# Fitting a minibinder to a NifX-family protein

One tyrosine, set on a strand between a lysine and a nearby glutamate, offered a binder both an aromatic surface and hydrogen-bonding partners. It belonged to our target, a predicted Fe-Mo cluster-binding protein of the NifX family from Bacillota.

Target sequence: MRVGFASTDGIVINEHFGHAKYWEIYDIGTELSLVETRMVRAGCNCHDPSLFEEMLNVLSDCKALFVSKIGKEAAQFVAQKGIRIFEAAGDIEEIGRVIIEQEILDEVT

Starting minibinder, 92 residues: SSLAEVRALKRELRELLERFKAAESEEEAERIYLEYLAVAREMFEILDRMIEEAKTPEEREKAKRWLQIEMQRVPDSVERMEEADELRRRLQ

The predicted pose of the binder on its target:
């Protein structure tokens, strides 16, 4: 399962969805594996729907996204694309281990 | 490995940024800033070596993209340090 973490430094989840310029892409299975870092265009104004569309095109292979914060409208937009959205903050690798241990993303159709 | 080295340096860069925000003087902040730039340069040198040592065109392009991204991320972090420095001056 592929997931994205919004991060200014590649170490912690610390960005609001609308300001998230850099995304750490991981494959989660029995282990957490870094795939790559992706950059998206992000503005200071998180209310621009065309920016959300562009951002999600870059992240379209992700089943889940993790951000420090997301507004209600943006969360609905992400969910309409079939992507799960989570609010979390802290070390990406620690949170990734919790995701695996607690089977948070193991719900399949 | 080069991936592990880059990640270790990124953790160090984060620690330096947090220390910069917590600095109590302009002299301390400047020392931390210069250390930040030195660590960032070391990270860029490792990424550049990964490009040079890539064994396939695919590996080379992946390393190039990663270097390009980190070369944009460092200036963004510098901007955050400038904001913190300005706030510190206003509170003094």
């Amino acid at each position: 399962m592929r997931v994205g973490f919004a991060s200014t430094d590649g170490i912690v989840i610390n960005e609001h969805f609308g300001h998230a310029k850099y995304w750490e892409i991981y494959d989660i299975g029995t282990e957490l594996s870094l795939v790559e870092t992706r950059m998206v265009r992000a503005g200071c104004n998180c209310h621009d729907p065309s920016l959300f569309e562009e951002m999600l095109n870059v992240l379209s292979d992700c089943k889940a996204l993790f951000v420090s914060k997301i507004g209600k409208e943006a969360a609905q937009f992400v969910a309409q694309k079939g992507i799960r959205i989570f609010e979390a903050a802290g070390d990406i690798e620690e949170i990734g281990r919790v995701i695996i241990e607690q089977e948070i993303l193991d719900e399949v159709t | 490995s080069s991936l592990a080295e880059v990640r270790a340096l990124k953790r160090e860069l984060r620690e330096l940024l947090e220390r910069f925000k917590a600095a109590e003087s302009e002299e301390e902040a400047e020392r931390i800033y210069l250390e930040y730039l030195a660590v960032a340069r070391e990270m860029f040198e490792i990424l550049d070596r990964m490009i040079e040592e890539a064994k396939t065109p695919e590996e080379r392009e992946k390393a190039k993209r990663w270097l390009q991204i980190e070369m944009q991320r460092v200036p963004d972090s510098v901007e955050r340090m400038e904001e913190a420095d300005e706030l510190r001056r206003r509170l003094q």

The binder's helix 3 lay across that tyrosine, Y22, while helix 1 faced the target loop around D9 and I11. Nothing was measured: every structure and binding effect came from computation.

## 1. R14H+W66Q

Binder R14 lay against target D9, I11 and V12, forming a salt bridge with D9, while W66 grazed target T37. In simulations, the mutant was predicted to bind about as favorably as the starting design, which we kept. H14 retained those neighbors and hydrogen-bonded to D9, and Q66 still grazed T37. Apparently the salt bridge was replaceable.

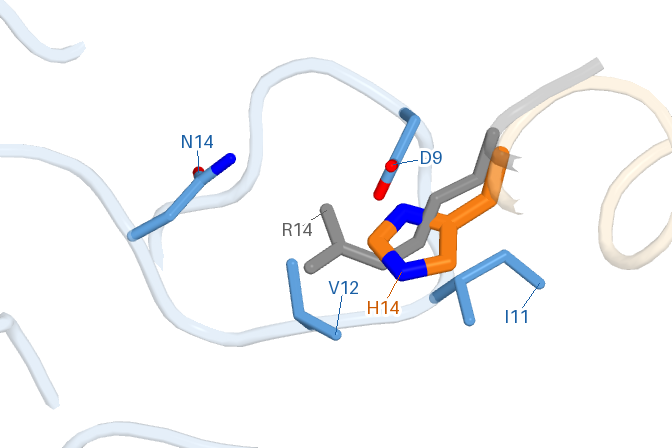
R14H beside target D9, I11 and V12, with the old side chain gray, the new one orange and target residues blue. Only one of the repeated predictions is pictured each time, with dashes for its possible hydrogen bonds; the text goes by what most predictions agree on, which may be fewer bonds.

## 2. R65K+I69Y

Binder R65 brushed target E36, and I69 rested on target Y22, T37 and R38. With these substitutions, predicted binding became far weaker. No reliable complex emerged, perhaps because position 69 needed isoleucine's particular shape.

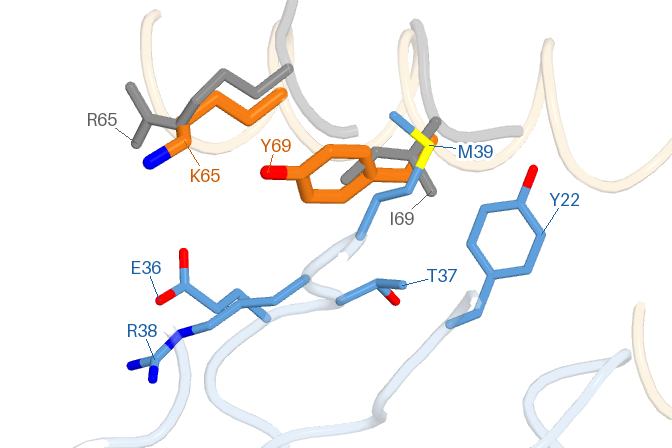
I69Y and R65K near target Y22, E36, T37 and R38.

## 3. R14Q+R73P

Alongside R14, this mutant replaced binder R73, which touched target T8, D9 and Y22 and formed a salt bridge with E24. It was predicted to bind much more weakly, and could not be placed with confidence. Proline lacks a backbone NH and may have disrupted helix 3, though R14Q could also have contributed.

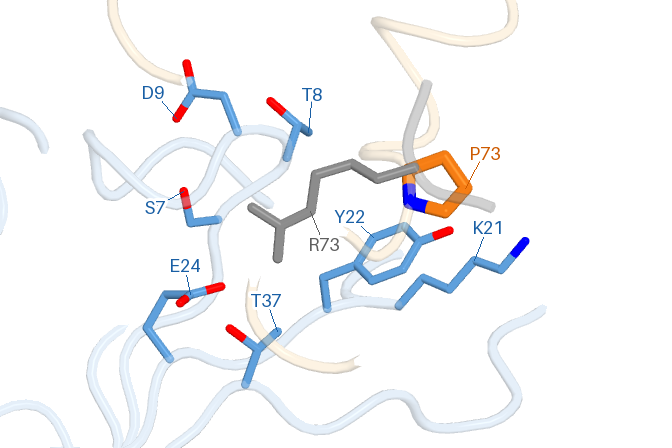
R73P laid onto the earlier design's pose, near target D9, Y22 and E24.

## 4. K10W+E70Q

Binder K10 leaned on target I11, and E70 skimmed target T37. The model suggested about equally tight binding, so the starting design stayed. W10 covered target D9 as well as I11, while Q70 made no lasting contact. Binder R14 and I69 each lost some packing, possibly offsetting gains by W10 and binder R7.

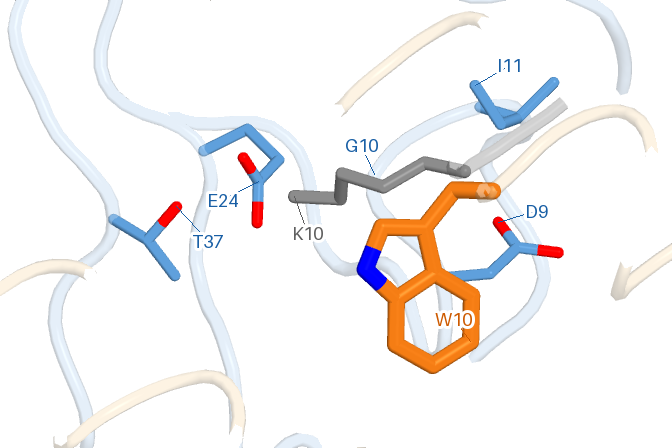
K10W beside target D9, G10 and I11.

## 5. L3F+R14K

Binder L3 only just reached target L34, and R14 held its salt bridge to target D9. The mutant was expected to bind about as favorably as the starting design and was set aside. F3 settled against L34, while K14 touched target D9 and I11 but lost V12 and the bridge. Gains and losses may have cancelled.

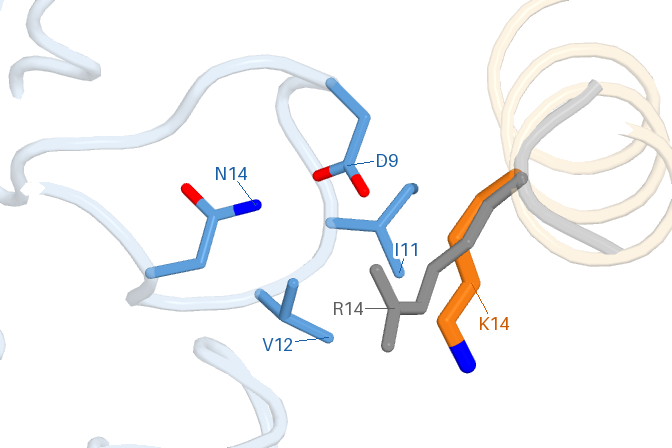
R14K beside target D9, I11 and V12.

## 6. R7N+I69M

Binder R7 hydrogen-bonded to target Y26 and paired with E93, while I69 sat beside target Y22. Once both were replaced, the design became a far weaker binder in the model. Its position was uncertain. Asparagine may have been too short, or flexible methionine a poor substitute for branched isoleucine.

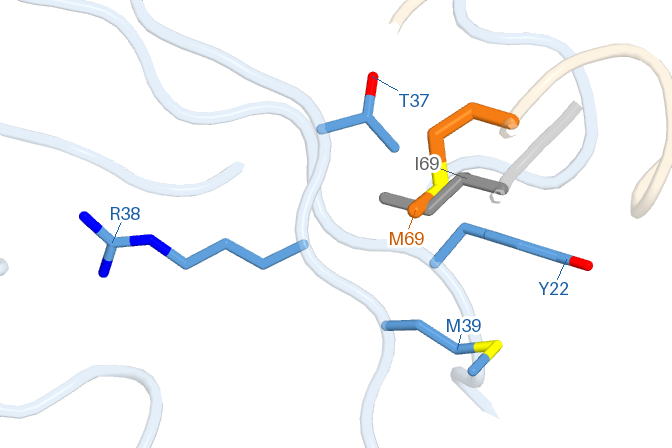
I69M near target Y22, T37, R38 and M39.

## 7. R14H+R73M

Both binder arginines contacted target D9, and R73 also reached target T8, Y22 and E24. This mutant was predicted to bind more strongly and became the best design so far. H14 again hydrogen-bonded to D9, M73 lay against D9 and Y22, and binder R7 took over the salt bridge to E24. Methionine plausibly suited the aromatic ring, although neither substitution was tested alone.

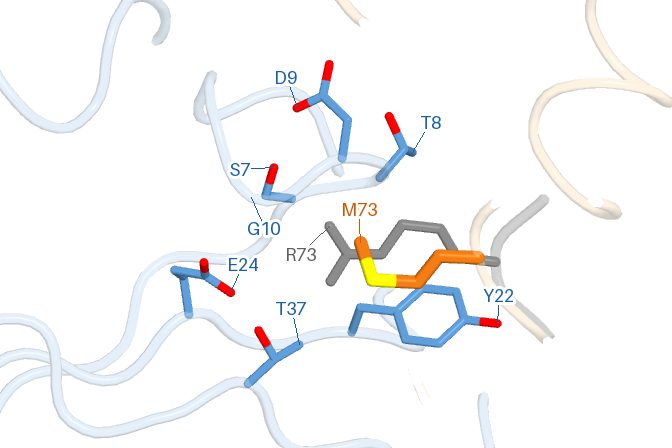
R73M among target D9, Y22 and E24.

## 8. Q72V+D76S

Binder Q72 touched target M39 and made a backbone hydrogen bond with Y22. Binder D76 paired with target K21 and hydrogen-bonded to Y22. The prediction was much looser binding than for the best design so far. No dependable structure resulted, but the shorter side chains probably gave up polar support around K21 and Y22.

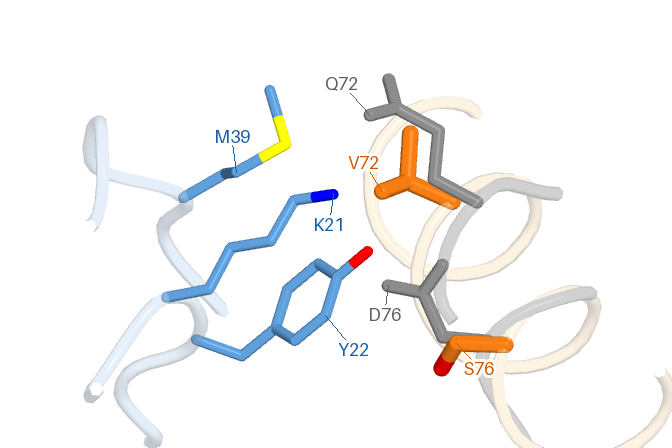
Q72V and D76S laid onto the earlier design's pose, near target K21, Y22 and M39.

## 9. E70D+Q72P

Binder E70 lightly touched target T37, while Q72 engaged target Y22 and M39. In simulations, this mutant was predicted to bind far less favorably, without a convincing binding mode. Proline may again have distorted helix 3, and aspartate is also a poorer helix former than glutamate.

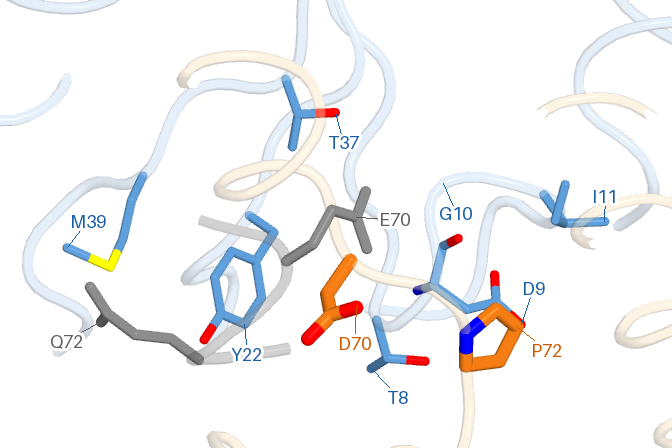
Q72P and E70D laid onto the earlier design's pose, near target Y22, T37 and M39.

## 10. R7M+Q72E

Binder R7 now contacted target G10, E24, Y26, L34 and E93, and Q72 still met target Y22 and M39. With these substitutions, predicted binding tightened, giving a new best design so far. M7 kept only the hydrophobic contact with L34. E72 kept glutamine's contacts, pressed against Y22 and added a salt bridge to target K21. Either could have helped, but arginine's polar network seemed dispensable.

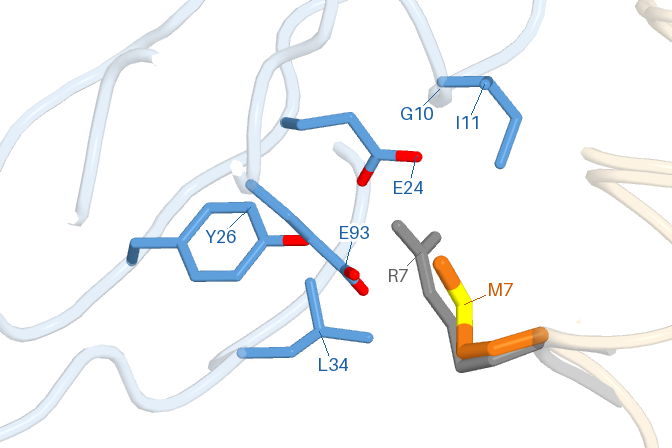
R7M near target E24, Y26, L34 and E93.

## 11. K10H+R11A

Binder K10 and R11 both rested on target I11. K10 also hydrogen-bonded to the backbone of target D9, and R11 formed salt bridges with target D91 and E93. The mutant was predicted to bind much more weakly, with no trustworthy placement. Alanine could neither cover I11 as fully nor balance those acids, a likely cost, though K10H may have added to it.

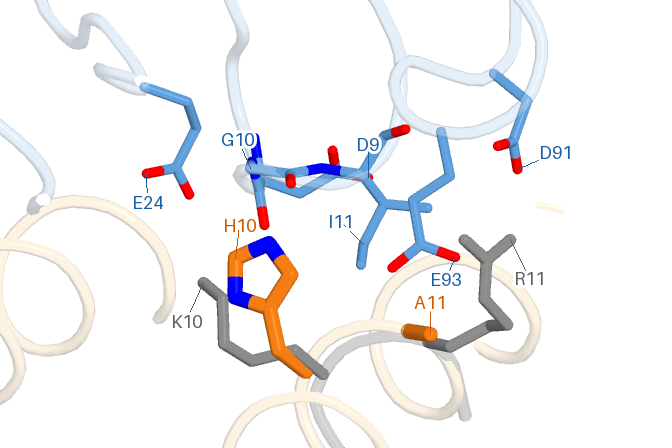
K10H and R11A laid onto the earlier design's pose, near target D9, I11, D91 and E93.

## 12. M7V+H14K

Binder M7 touched target L34, and H14 met target D9, I11 and V12. The model pointed to far looser binding and gave no firm arrangement. Lysine had been tolerated at position 14 in an earlier background, so valine's short reach was a suspect, but an unproven one.

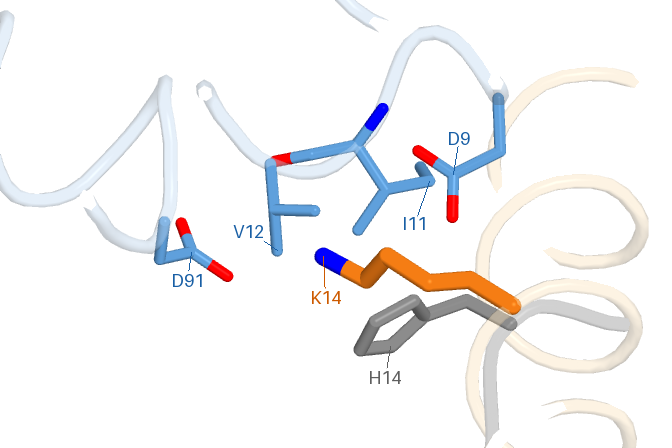
H14K laid onto the earlier design's pose, near target D9, I11 and V12.

## 13. K62H+L87R

Binder K62 hydrogen-bonded to the backbone of target V35, while L87 had no persistent target contact. The mutant was predicted to bind more favorably and became the best design so far. H62 kept the hydrogen bond, R87 stayed clear of the target, and binder I69 lost touch with target R38. These contacts did not explain the gain.

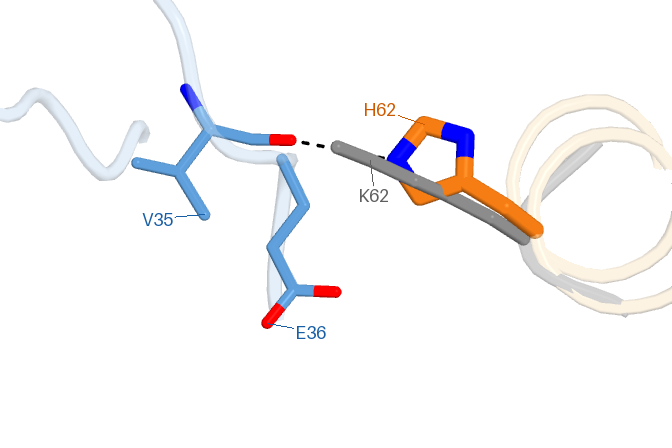
K62H beside target V35 and E36.

## 14. E72L+R80L

Binder E72 engaged target Y22 and M39, although its bridge to K21 no longer appeared. Binder R80 lay against target T8. With two leucines introduced, the design became a far weaker predicted binder. L72 touched only M39, and L80 lost T8, so helix 3 had probably loosened its hold in two places.

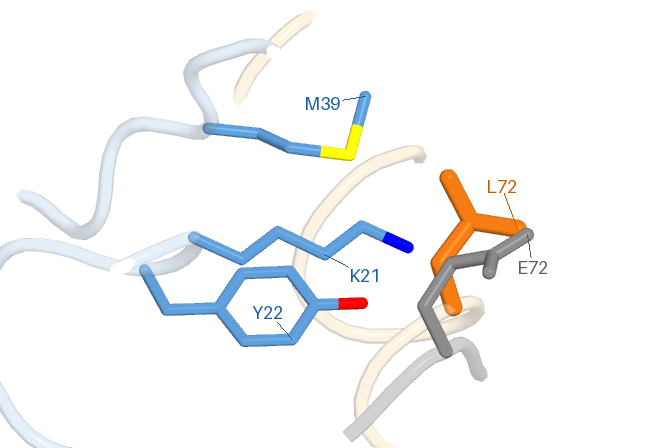
E72L near target K21, Y22 and M39.

## 15. K10R+E72V

Binder K10 contacted target I11 and the D9 backbone, while E72 lay against target Y22 and M39. This mutant was computed to bind much more weakly. R10 kept I11 but traded D9 for bonds to target E24 and T37. V72 kept M39 and the backbone hydrogen bond with Y22 but, like leucine, lost the packing against Y22, which may have mattered.

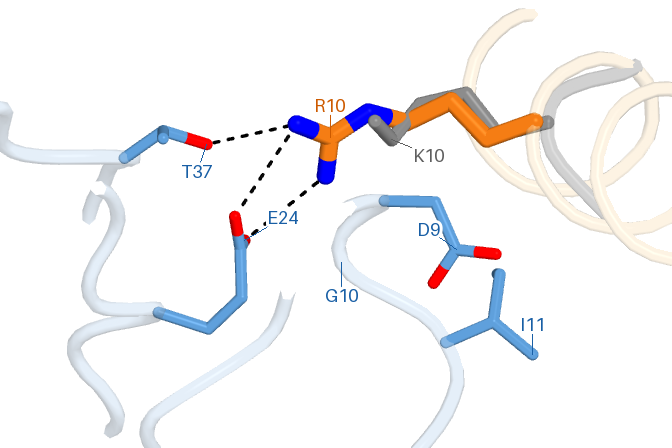
K10R among target D9, I11, E24 and T37.

## 16. K10R+S77T

Binder K10, with its bond to target D9, was replaced again, now alongside S77, which grazed target T8. The model suggested weaker binding than for the best design so far. R10 made the same trade, T77 still grazed T8, and binder M73 gained contact with T8. The new salt bridge apparently did not pay for the changes, and the milder loss suggested that E72V had added its own cost.

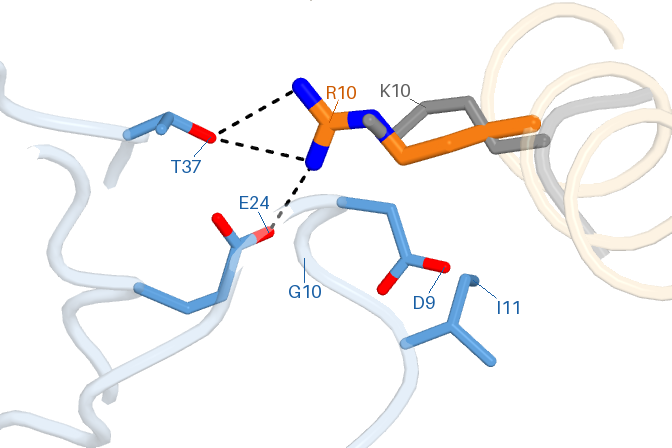
K10R near target D9, G10, E24 and T37.

## 17. R11W+I69L

Binder R11 covered target I11 and paired with D91 and E93, while I69 touched target Y22, T37 and M39. The mutant was expected to bind far less favorably. W11 rested on I11 and D91 without either salt bridge, and L69 lost Y22. Either loss could have been responsible.

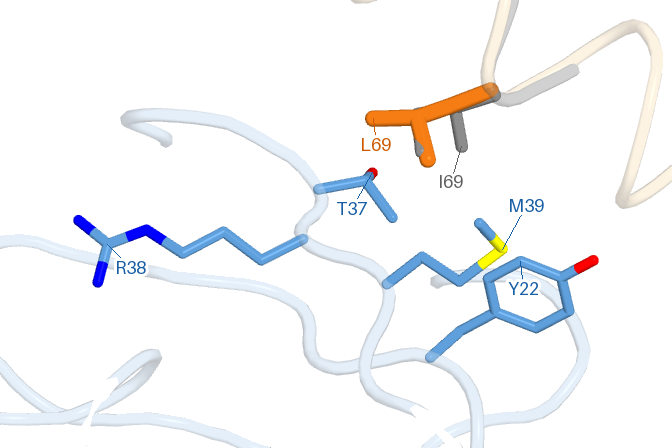
I69L near target Y22, T37 and M39.

## What the predictions favored

The best design overall was mutant 13, carrying R7M+R14H+K62H+Q72E+R73M+L87R. It had a confidently modelled interface and was predicted to bind far better than the start.

Final sequence: SSLAEVMALKRELHELLERFKAAESEEEAERIYLEYLAVAREMFEILDRMIEEAKTPEEREHAKRWLQIEMEMVPDSVERMEEADERRRRLQ

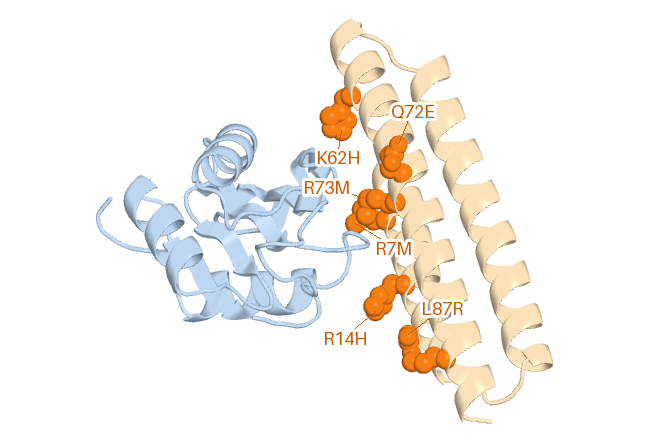
The final complex, with the target pale blue, the binder pale orange and side chains that differ from the start as orange spheres.

Because substitutions came in pairs, the lessons for single positions remained inferences. On helix 3, the predictions favored surrounding target Y22 with isoleucine at 69, a long polar glutamate at 72, methionine at 73 and an aspartate at 76 that also paired with target K21. At the edges, binder H62 bonded to the target's V35 backbone and R80 covered target T8.

On helix 1, they favored arginine at 11, facing target D91 and E93, and a long side chain such as methionine at 7, reaching target L34. Lysine at 10 and histidine at 14 hydrogen-bonded to target D9 and covered I11, although both positions tolerated some alternatives.

The changes to avoid, judging by the disfavored mutants, were proline in helix 3, replacements for I69, aliphatic residues at 72, short side chains at 7 or 76, arginine at 10 and loss of the positive charge at 11.